# Interface chemistry of a nanobody designed against a DUF2129 protein

The target is a DUF2129 domain-containing protein from Staphylococcaceae.

Target sequence: MLEKRIGIYIYFKQNKFIRQLKRYGHLIYVNKEKKYLLLYIYESDLPQTIEALNALKYVNDVLVSEYPNIKREYGTENFEPKDYRVI

Starting nanobody, numbered sequentially like the target: QVQLVESGGGLVQAGGSLRLSCAASGSIPSINNMGWYRQAPGKQRELVAAIVGRSILKYADSVKGRFTISRDNAKNTVYLQMNSLKPGDTAVYYCNLEELYGFTVADYWGQGTQVTVSS

Here is the predicted structure of the unmutated complex.
Amino acid sequence: MLEKRIGIYIYFKQNKFIRQLKRYGHLIYVNKEKKYLLLYIYESDLPQTIEALNALKYVNDVLVSEYPNIKREYGTENFEPKDYRVI
Amino acid sequence: QVQLVESGGGLVQAGGSLRLSCAASGSIPSINNMGWYRQAPGKQRELVAAIVGRSILKYADSVKGRFTISRDNAKNTVYLQMNSLKPGDTAVYYCNLEELYGFTVADYWGQGTQVTVSS
Repeated sequence: MLEKRIGIYIYFKQNKFIRQLKRYGHLIYVNKEKKYLLLYIYESDLPQTIEALNALKYVNDVLVSEYPNIKREYGTENFEPKDYRVI
Repeated sequence: QVQLVESGGGLVQAGGSLRLSCAASGSIPSINNMGWYRQAPGKQRELVAAIVGRSILKYADSVKGRFTISRDNAKNTVYLQMNSLKPGDTAVYYCNLEELYGFTVADYWGQGTQVTVSS
């Protein structure tokens, strides 16, 4: 059985730090203009990963994504899903 | 599903001020980024201002010192105070909510509000 994964959003000061930050998990998405990225990590790694990231001076904040057990209704005319990680 | 309604656009002389509002309704996730983009005729849509994460403010260089973004979380409403307007600020202004949920990121857009700055 696969271990449960969880998303984290990392808000950083400068785009040059993306290279270091992506190594903390599996990179899903980067927004260079707004300076954040989304990783997933194994839930068991969450406490130490959050502690390590919050200790970095170039990280503004780390937010844990909502758990995906909630039904979401998507797809009206003004809804645009983003490309993952790459274009 | 999220709906965005902009208001406050219009015609104003150079040097004037406008205040844009964007009310978000529907199933709004607790983690989101809200802000304003603009698009002038023949140009690409560009970020104007955003509130990202808990309270991190982003501004385009061309509007720093003149525009102020703010948010009323109780009303799920974001505001853009535009001072010292220039003809180059003329554009359709779009409200944006960037939905950050589970393992996905997606955009919602308003219908846009016209801002016209005459010299």

All complexes described here are computed models, and the binding outcomes drawn from them are predictions, not measurements.

## 1. Positions 102 and 108

The first mutant changes the binder's G to D at position 102 and Y to F at position 108. Predicted affinity falls relative to the starting design, which remains the reference. The backbone of G102 hydrogen-bonds to target S65, whereas D102 finds no lasting partner, and binder E99 loses its salt bridge to target R72. F108 preserves the packing against target F79, so the aspartate is the likelier cause.

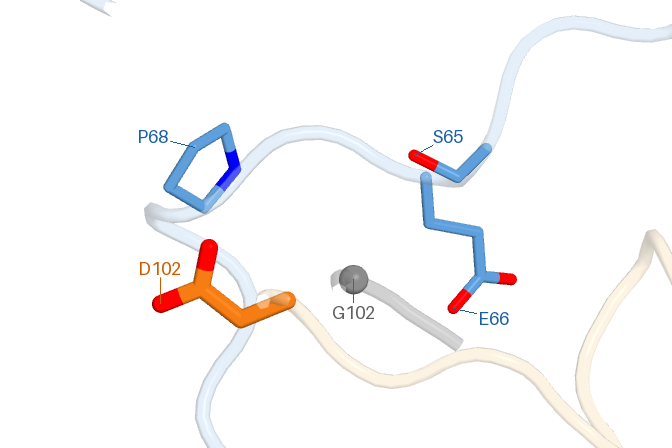
G to D at position 102 beside target S65, E66 and P68, with the old residue gray, the new orange and the target blue. These views use one predicted model apiece and draw its polar contacts as dashes; the text counts only contacts that most of the models share.

## 2. Positions 33, 101 and 103

Combining N to Y at position 33, Y to I at position 101 and F to L at position 103 makes predicted affinity fall sharply. In the reference, N33 hydrogen-bonds to target Y11, Y101 lies against target E66, I70 and R72, and F103 contacts target R5, I6, G7, Y40 and P68. The mutant cannot be placed reliably, leaving it unclear which interactions fail.

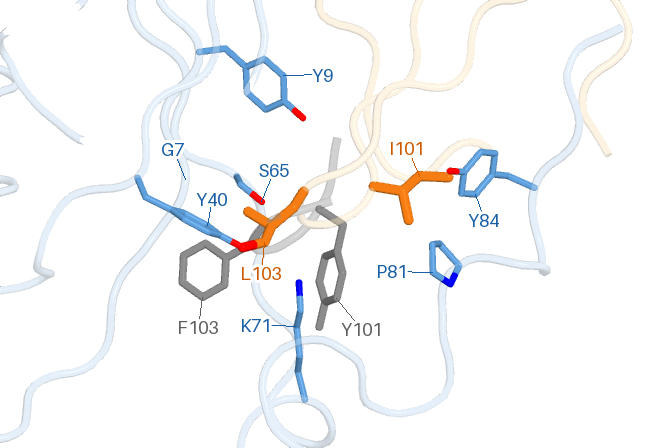
F to L at position 103 and Y to I at position 101, with target residues including Y9 and Y40.

## 3. Positions 57 and 101

With L to T at position 57 and Y to L at position 101, predicted affinity is essentially unchanged, and the reference stays. Neither residue at position 57 engages the target steadily. L101 trades the tyrosine's contacts for packing against target Y67, and the binder shifts, bringing its F103 to target I28 and N69. These gains may offset the losses.

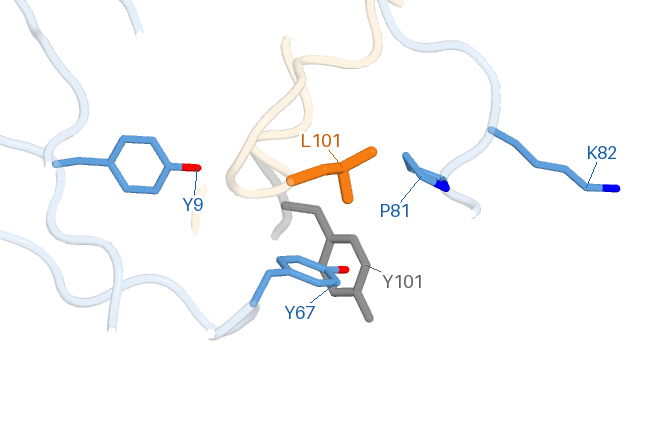
Y to L at position 101 near target Y9, Y67, P81 and K82, with the old binder superimposed on the new pose.

## 4. Positions 56, 100 and 103

This mutant carries I to F at position 56, L to D at position 100 and F to V at position 103. Its predicted affinity falls. F56 exchanges target Y11 for D61, while D100 leaves target Y36 and hydrogen-bonds to Y9, S65 and E66. V103 retains only target Y40. Reduced hydrophobic packing plausibly outweighs the new polar bonds, though no substitution is isolated.

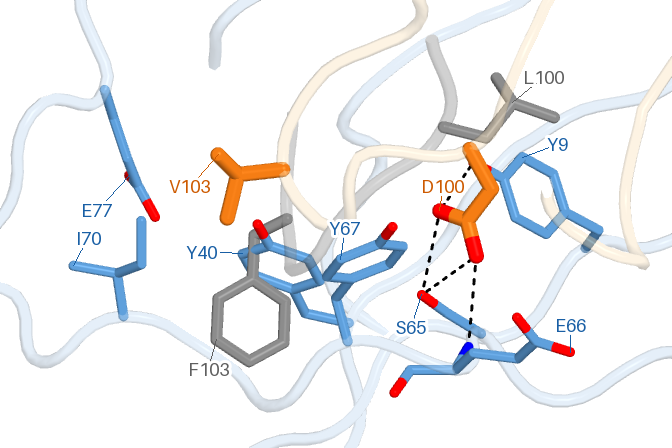
F to V at position 103 and L to D at position 100, with target residues including Y9, Y40 and S65.

## 5. Position 56

Changing I to W at position 56 leaves predicted affinity about level, and the substitution is not kept. Isoleucine touches target Y11 and N60, but tryptophan touches only N60. The site appears to tolerate a large ring without making use of it.

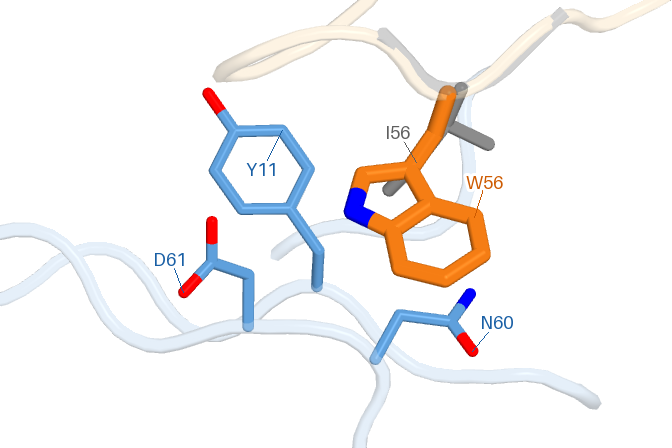
I to W at position 56, with target Y11, N60 and D61.

## 6. Positions 31 and 102

When I to A at position 31 accompanies G to Y at position 102, predicted affinity falls. The mutant's pose is uncertain. Alanine is probably too short to reproduce the packing of I31 against target Y9 and L63, and tyrosine could disturb the backbone bond from G102 to target S65.

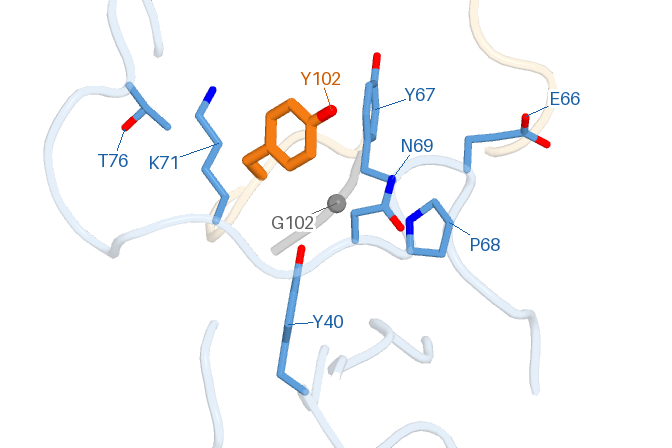
G to Y at position 102, with target residues including E66, Y67 and P68.

## 7. Position 31

The single substitution I to V at position 31 lowers predicted affinity. Valine, one carbon smaller, rests against target E66 instead of Y9 and L63, and binder F103 loses target R5, I6 and G7. Isoleucine's reach across the target's strands may therefore help to seat other parts of the binder.

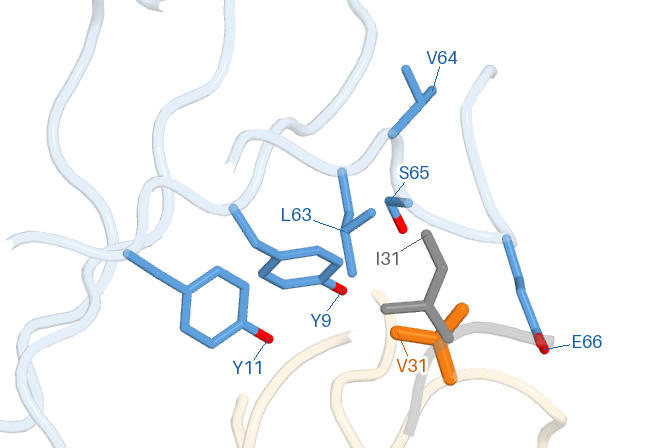
I to V at position 31, with target residues including Y9, L63 and E66.

## 8. Position 103

For F to Y at position 103, predicted affinity falls. The binder moves, and its Y103 keeps only target Y40 from the phenylalanine's broad set of partners, adding a backbone hydrogen bond to it. The hydroxyl seems poorly suited to the patch that the unsubstituted ring occupies.

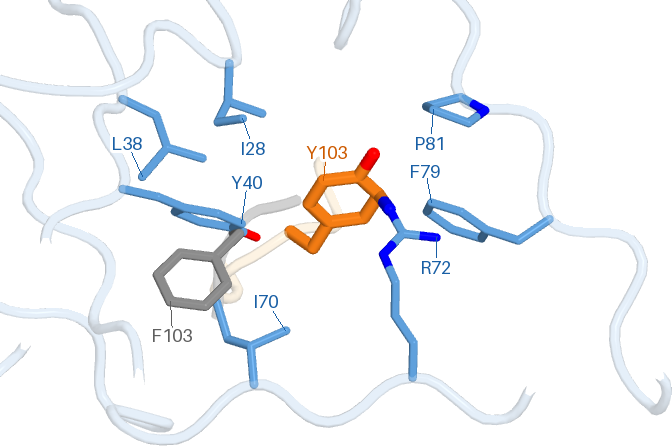
F to Y at position 103, with target residues including I28, L38 and Y40.

## 9. Positions 54, 58 and 106

Here the substitutions are R to G at position 54, K to S at position 58 and A to Y at position 106, and predicted affinity drops. Glycine removes the salt bridge to target D61 and the packing against L63. S58 ends a like-charge approach to target K35 but only grazes E33, while Y106 reaches target Y74 as well as F79. Losing the arginine may cost more than the other changes return.

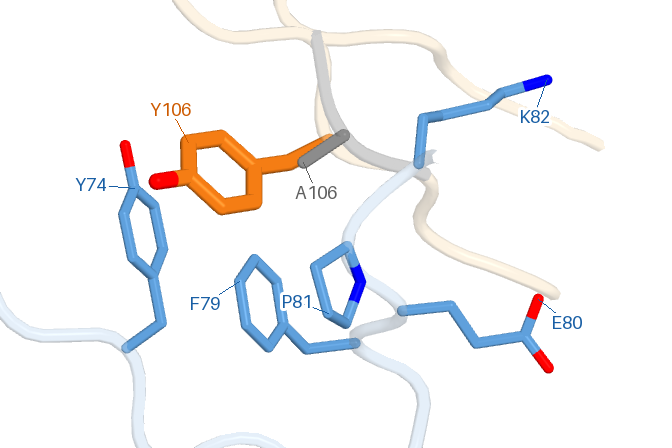
A to Y at position 106, with target residues including Y74 and F79.

## 10. Positions 31 and 108

Pairing I to V at position 31 with Y to N at position 108 brings a fall in predicted affinity. No dependable pose emerges. Valine is already unfavorable alone, and asparagine lacks the ring that Y108 lays against target F79, although its own contribution is unknown.

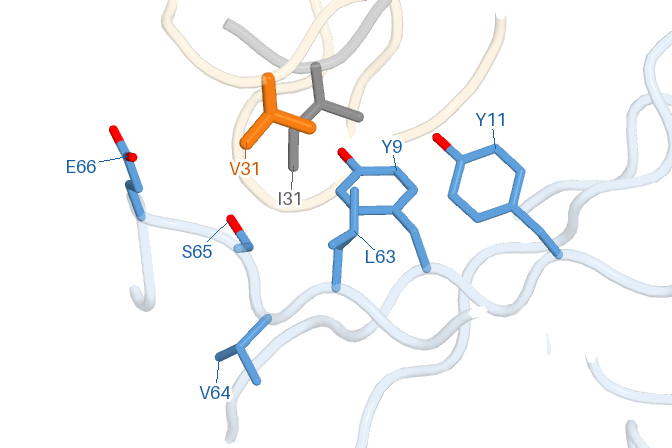
I to V at position 31, shown among target Y9, Y11 and L63 through E66.

## 11. Positions 100 and 108

With L to R at position 100 and Y to Q at position 108, predicted affinity falls steeply. The modeled complex is too uncertain to show new contacts. In the reference, L100 packs against target Y9 and Y36, and Y108 against target F79, so both substitutions plausibly weaken hydrophobic contact with aromatic rings.

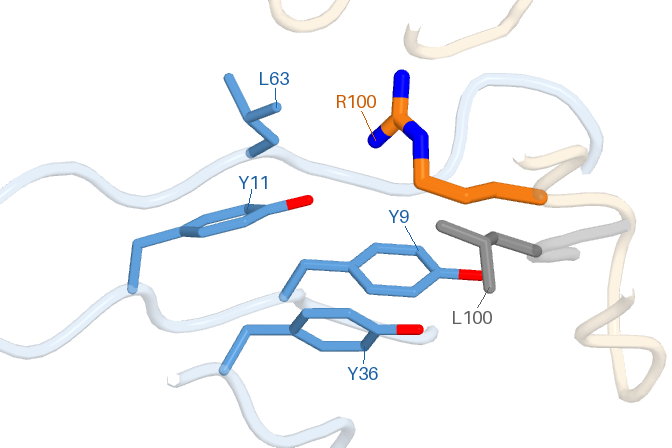
L to R at position 100, with target Y9, Y11, Y36 and L63.

## 12. Position 58

Changing K to R at position 58 raises predicted affinity, and this mutant becomes the reference. The lysine sits near the like charge of target K35. Arginine is also positive, but it packs along K35 and hydrogen-bonds to target N60 and the backbone of target F12, K34 and K35. Its broad guanidinium group can donate bonds in several directions, which probably compensates for contacts lost elsewhere, including that of binder I31 with target L63.

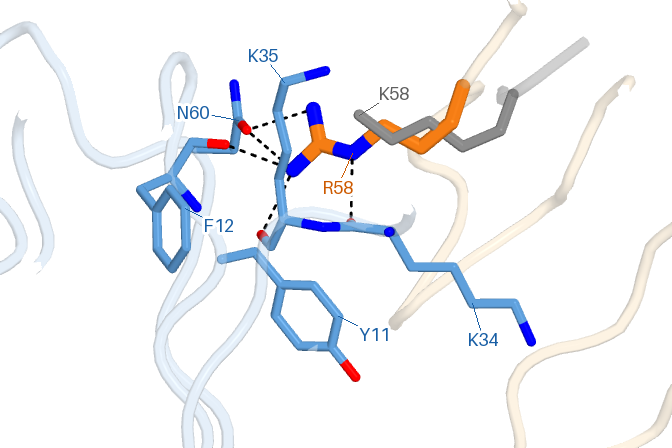
K to R at position 58, with target Y11, F12, K34, K35 and N60.

## 13. Positions 53 and 101

G to R at position 53 is combined with Y to F at position 101, and predicted affinity falls. R53 packs against target Y11 and L63 and forms a salt bridge with D61, but binder R54 loses its own bridge and binder N33 its bond to Y11. F101 keeps the backbone bond to target Y9 and adds packing against Y67. The new arginine may simply displace established interactions.

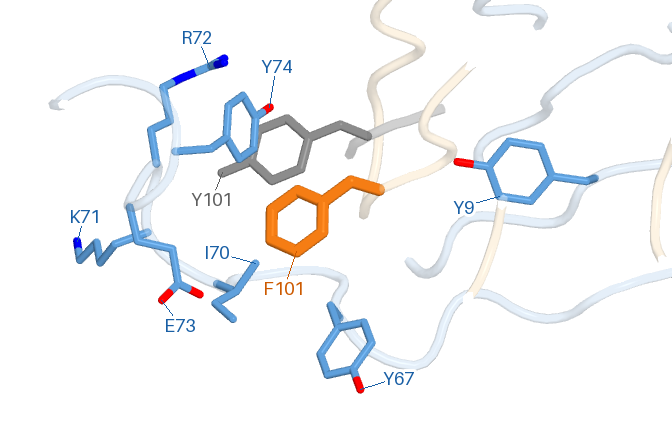
Y to F at position 101, with target residues including Y9, Y67 and I70.

## 14. Positions 29, 52 and 96

The mutant with P to V at position 29, V to E at position 52 and N to Y at position 96 shows a large fall in predicted affinity. Its placement is unresolved. In the reference, P29 has no stable partner, V52 packs against target Y11 and K34, and N96 hydrogen-bonds to that same lysine. Added charge or bulk around target K34 could spoil this fit.

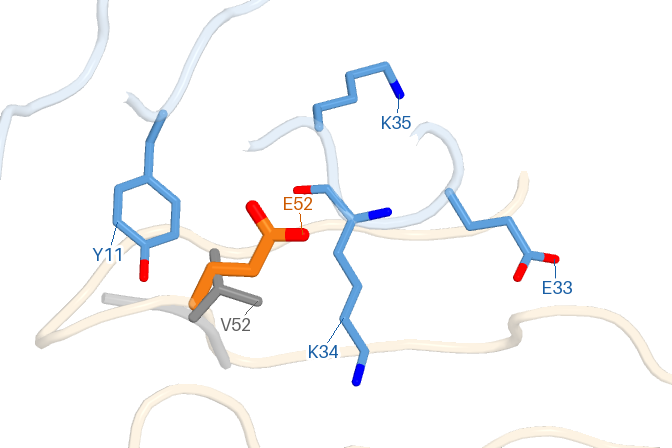
V to E at position 52 near target Y11, E33, K34 and K35, with the mutant superimposed on the earlier pose.

## 15. Positions 29, 100 and 102

After P to S at position 29, L to F at position 100 and G to Y at position 102, predicted affinity holds roughly steady, and the reference is retained. S29 makes no regular contact, and F100 keeps the leucine's partners, target Y9 and Y36. In a shifted pose, Y102 replaces backbone bonds to target Y9 and S65 with packing against Y67 and P68. Glycine thus appears dispensable in this combination.

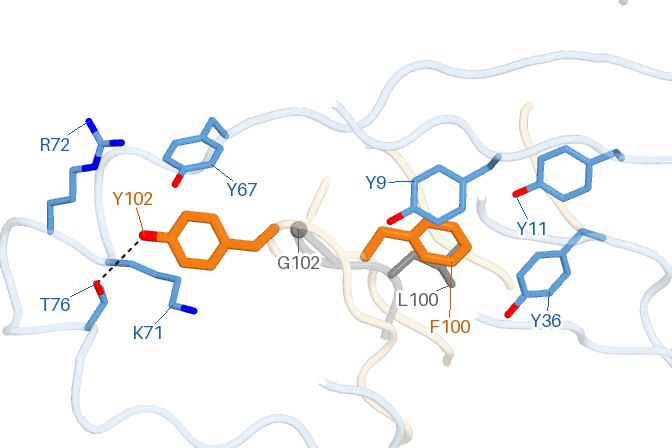
G to Y at position 102 and L to F at position 100, with target residues including Y9, Y36 and Y67.

## 16. Positions 101 and 104

This mutant carries Y to L at position 101 and T to D at position 104. Predicted affinity rises, and both substitutions enter the reference. L101 preserves the backbone bond to target Y9, and D104 forms another where threonine only brushes that residue. The added bond may help, but binder L100 loses target Y36 and binder G102 loses target S65, so the contacts explain the gain only partly.

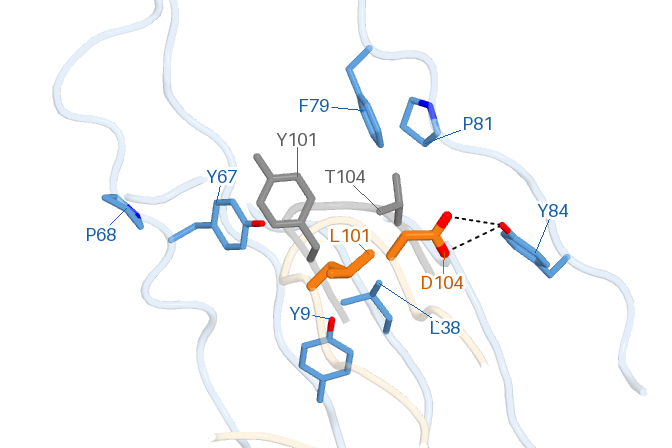
Y to L at position 101 and T to D at position 104, with target residues including Y9, L38 and Y67.

## 17. Positions 31, 53 and 104

Together, I to M at position 31, G to L at position 53 and D to M at position 104 greatly lower predicted affinity. The mutant has no trustworthy pose. In the reference, I31 lightly touches target L63, while G53 and D104 make backbone bonds to target Y11 and Y9, respectively. Bulkier side chains might disrupt these close approaches.

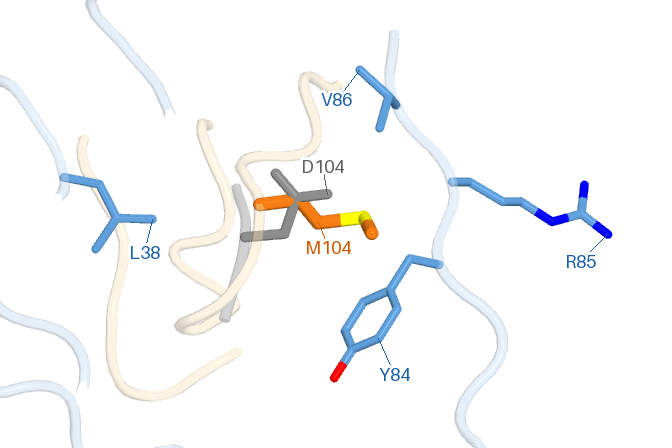
D to M at position 104, with target L38, Y84, R85 and V86.

## 18. Positions 55, 57 and 99

With S to G at position 55, L to T at position 57 and E to A at position 99, predicted affinity rises, making this mutant the reference. None of these positions contacts the target consistently, before or after. Elsewhere, binder I31 regains target Y9 and L63 and binder Y37 hydrogen-bonds to target E33, while other contacts lapse, including the bond from binder L101 to Y9. The benefit is presumably indirect, and its source is unclear.

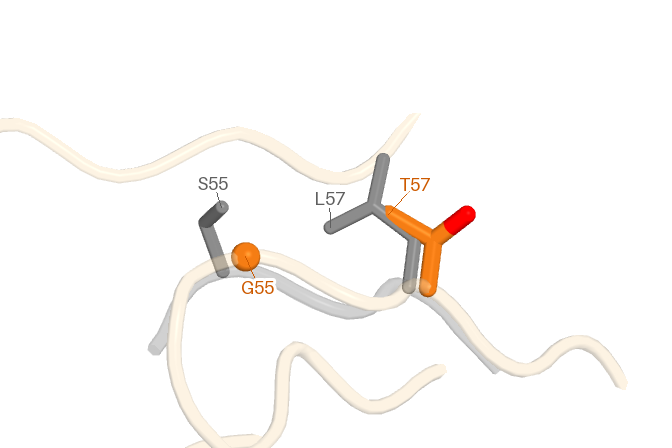
S to G at position 55 and L to T at position 57, with no target residue near enough to show.

## The resulting design and the target's preferences

Mutant 18 is the best design overall, with predicted affinity far above that of the start. It accumulates G55, T57, R58, A99, L101 and D104.

Final sequence: QVQLVESGGGLVQAGGSLRLSCAASGSIPSINNMGWYRQAPGKQRELVAAIVGRGITRYADSVKGRFTISRDNAKNTVYLQMNSLKPGDTAVYYCNLEALLGFDVADYWGQGTQVTVSS

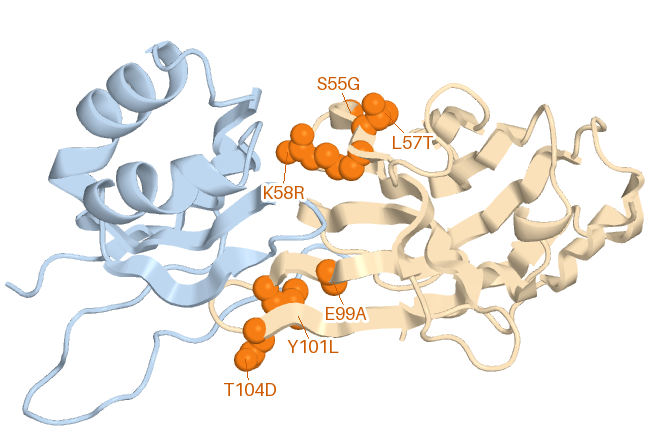
The final complex, with the target pale blue, the binder pale orange and side chains that differ from the start as orange spheres.

The predictions favor a binder that covers the target's strands with hydrophobic side chains. Isoleucine suits position 31, against target Y9 and L63. Phenylalanine suits position 103, which ends up against target I28, Y40, N69 and F79. Position 100 takes leucine, or perhaps phenylalanine, beside target Y9 and Y36, and binder V52 covers target Y11 and K34.

Around this packing, the favored design makes well-matched polar contacts. Arginine at position 58, bonding to the target backbone around K35, is the only gain traced to a single substitution. Binder R54 pairs with target D61, binder N33 with target Y11, and binder N96 and E98 with target K34.

The predictions most directly disfavor shortening binder I31 or adding a hydroxyl to binder F103. Combined substitutions also suggest avoiding charge at positions 52 and 100, bulk at positions 33, 53 and 96, and removal of R54, although those effects are not separated from accompanying changes.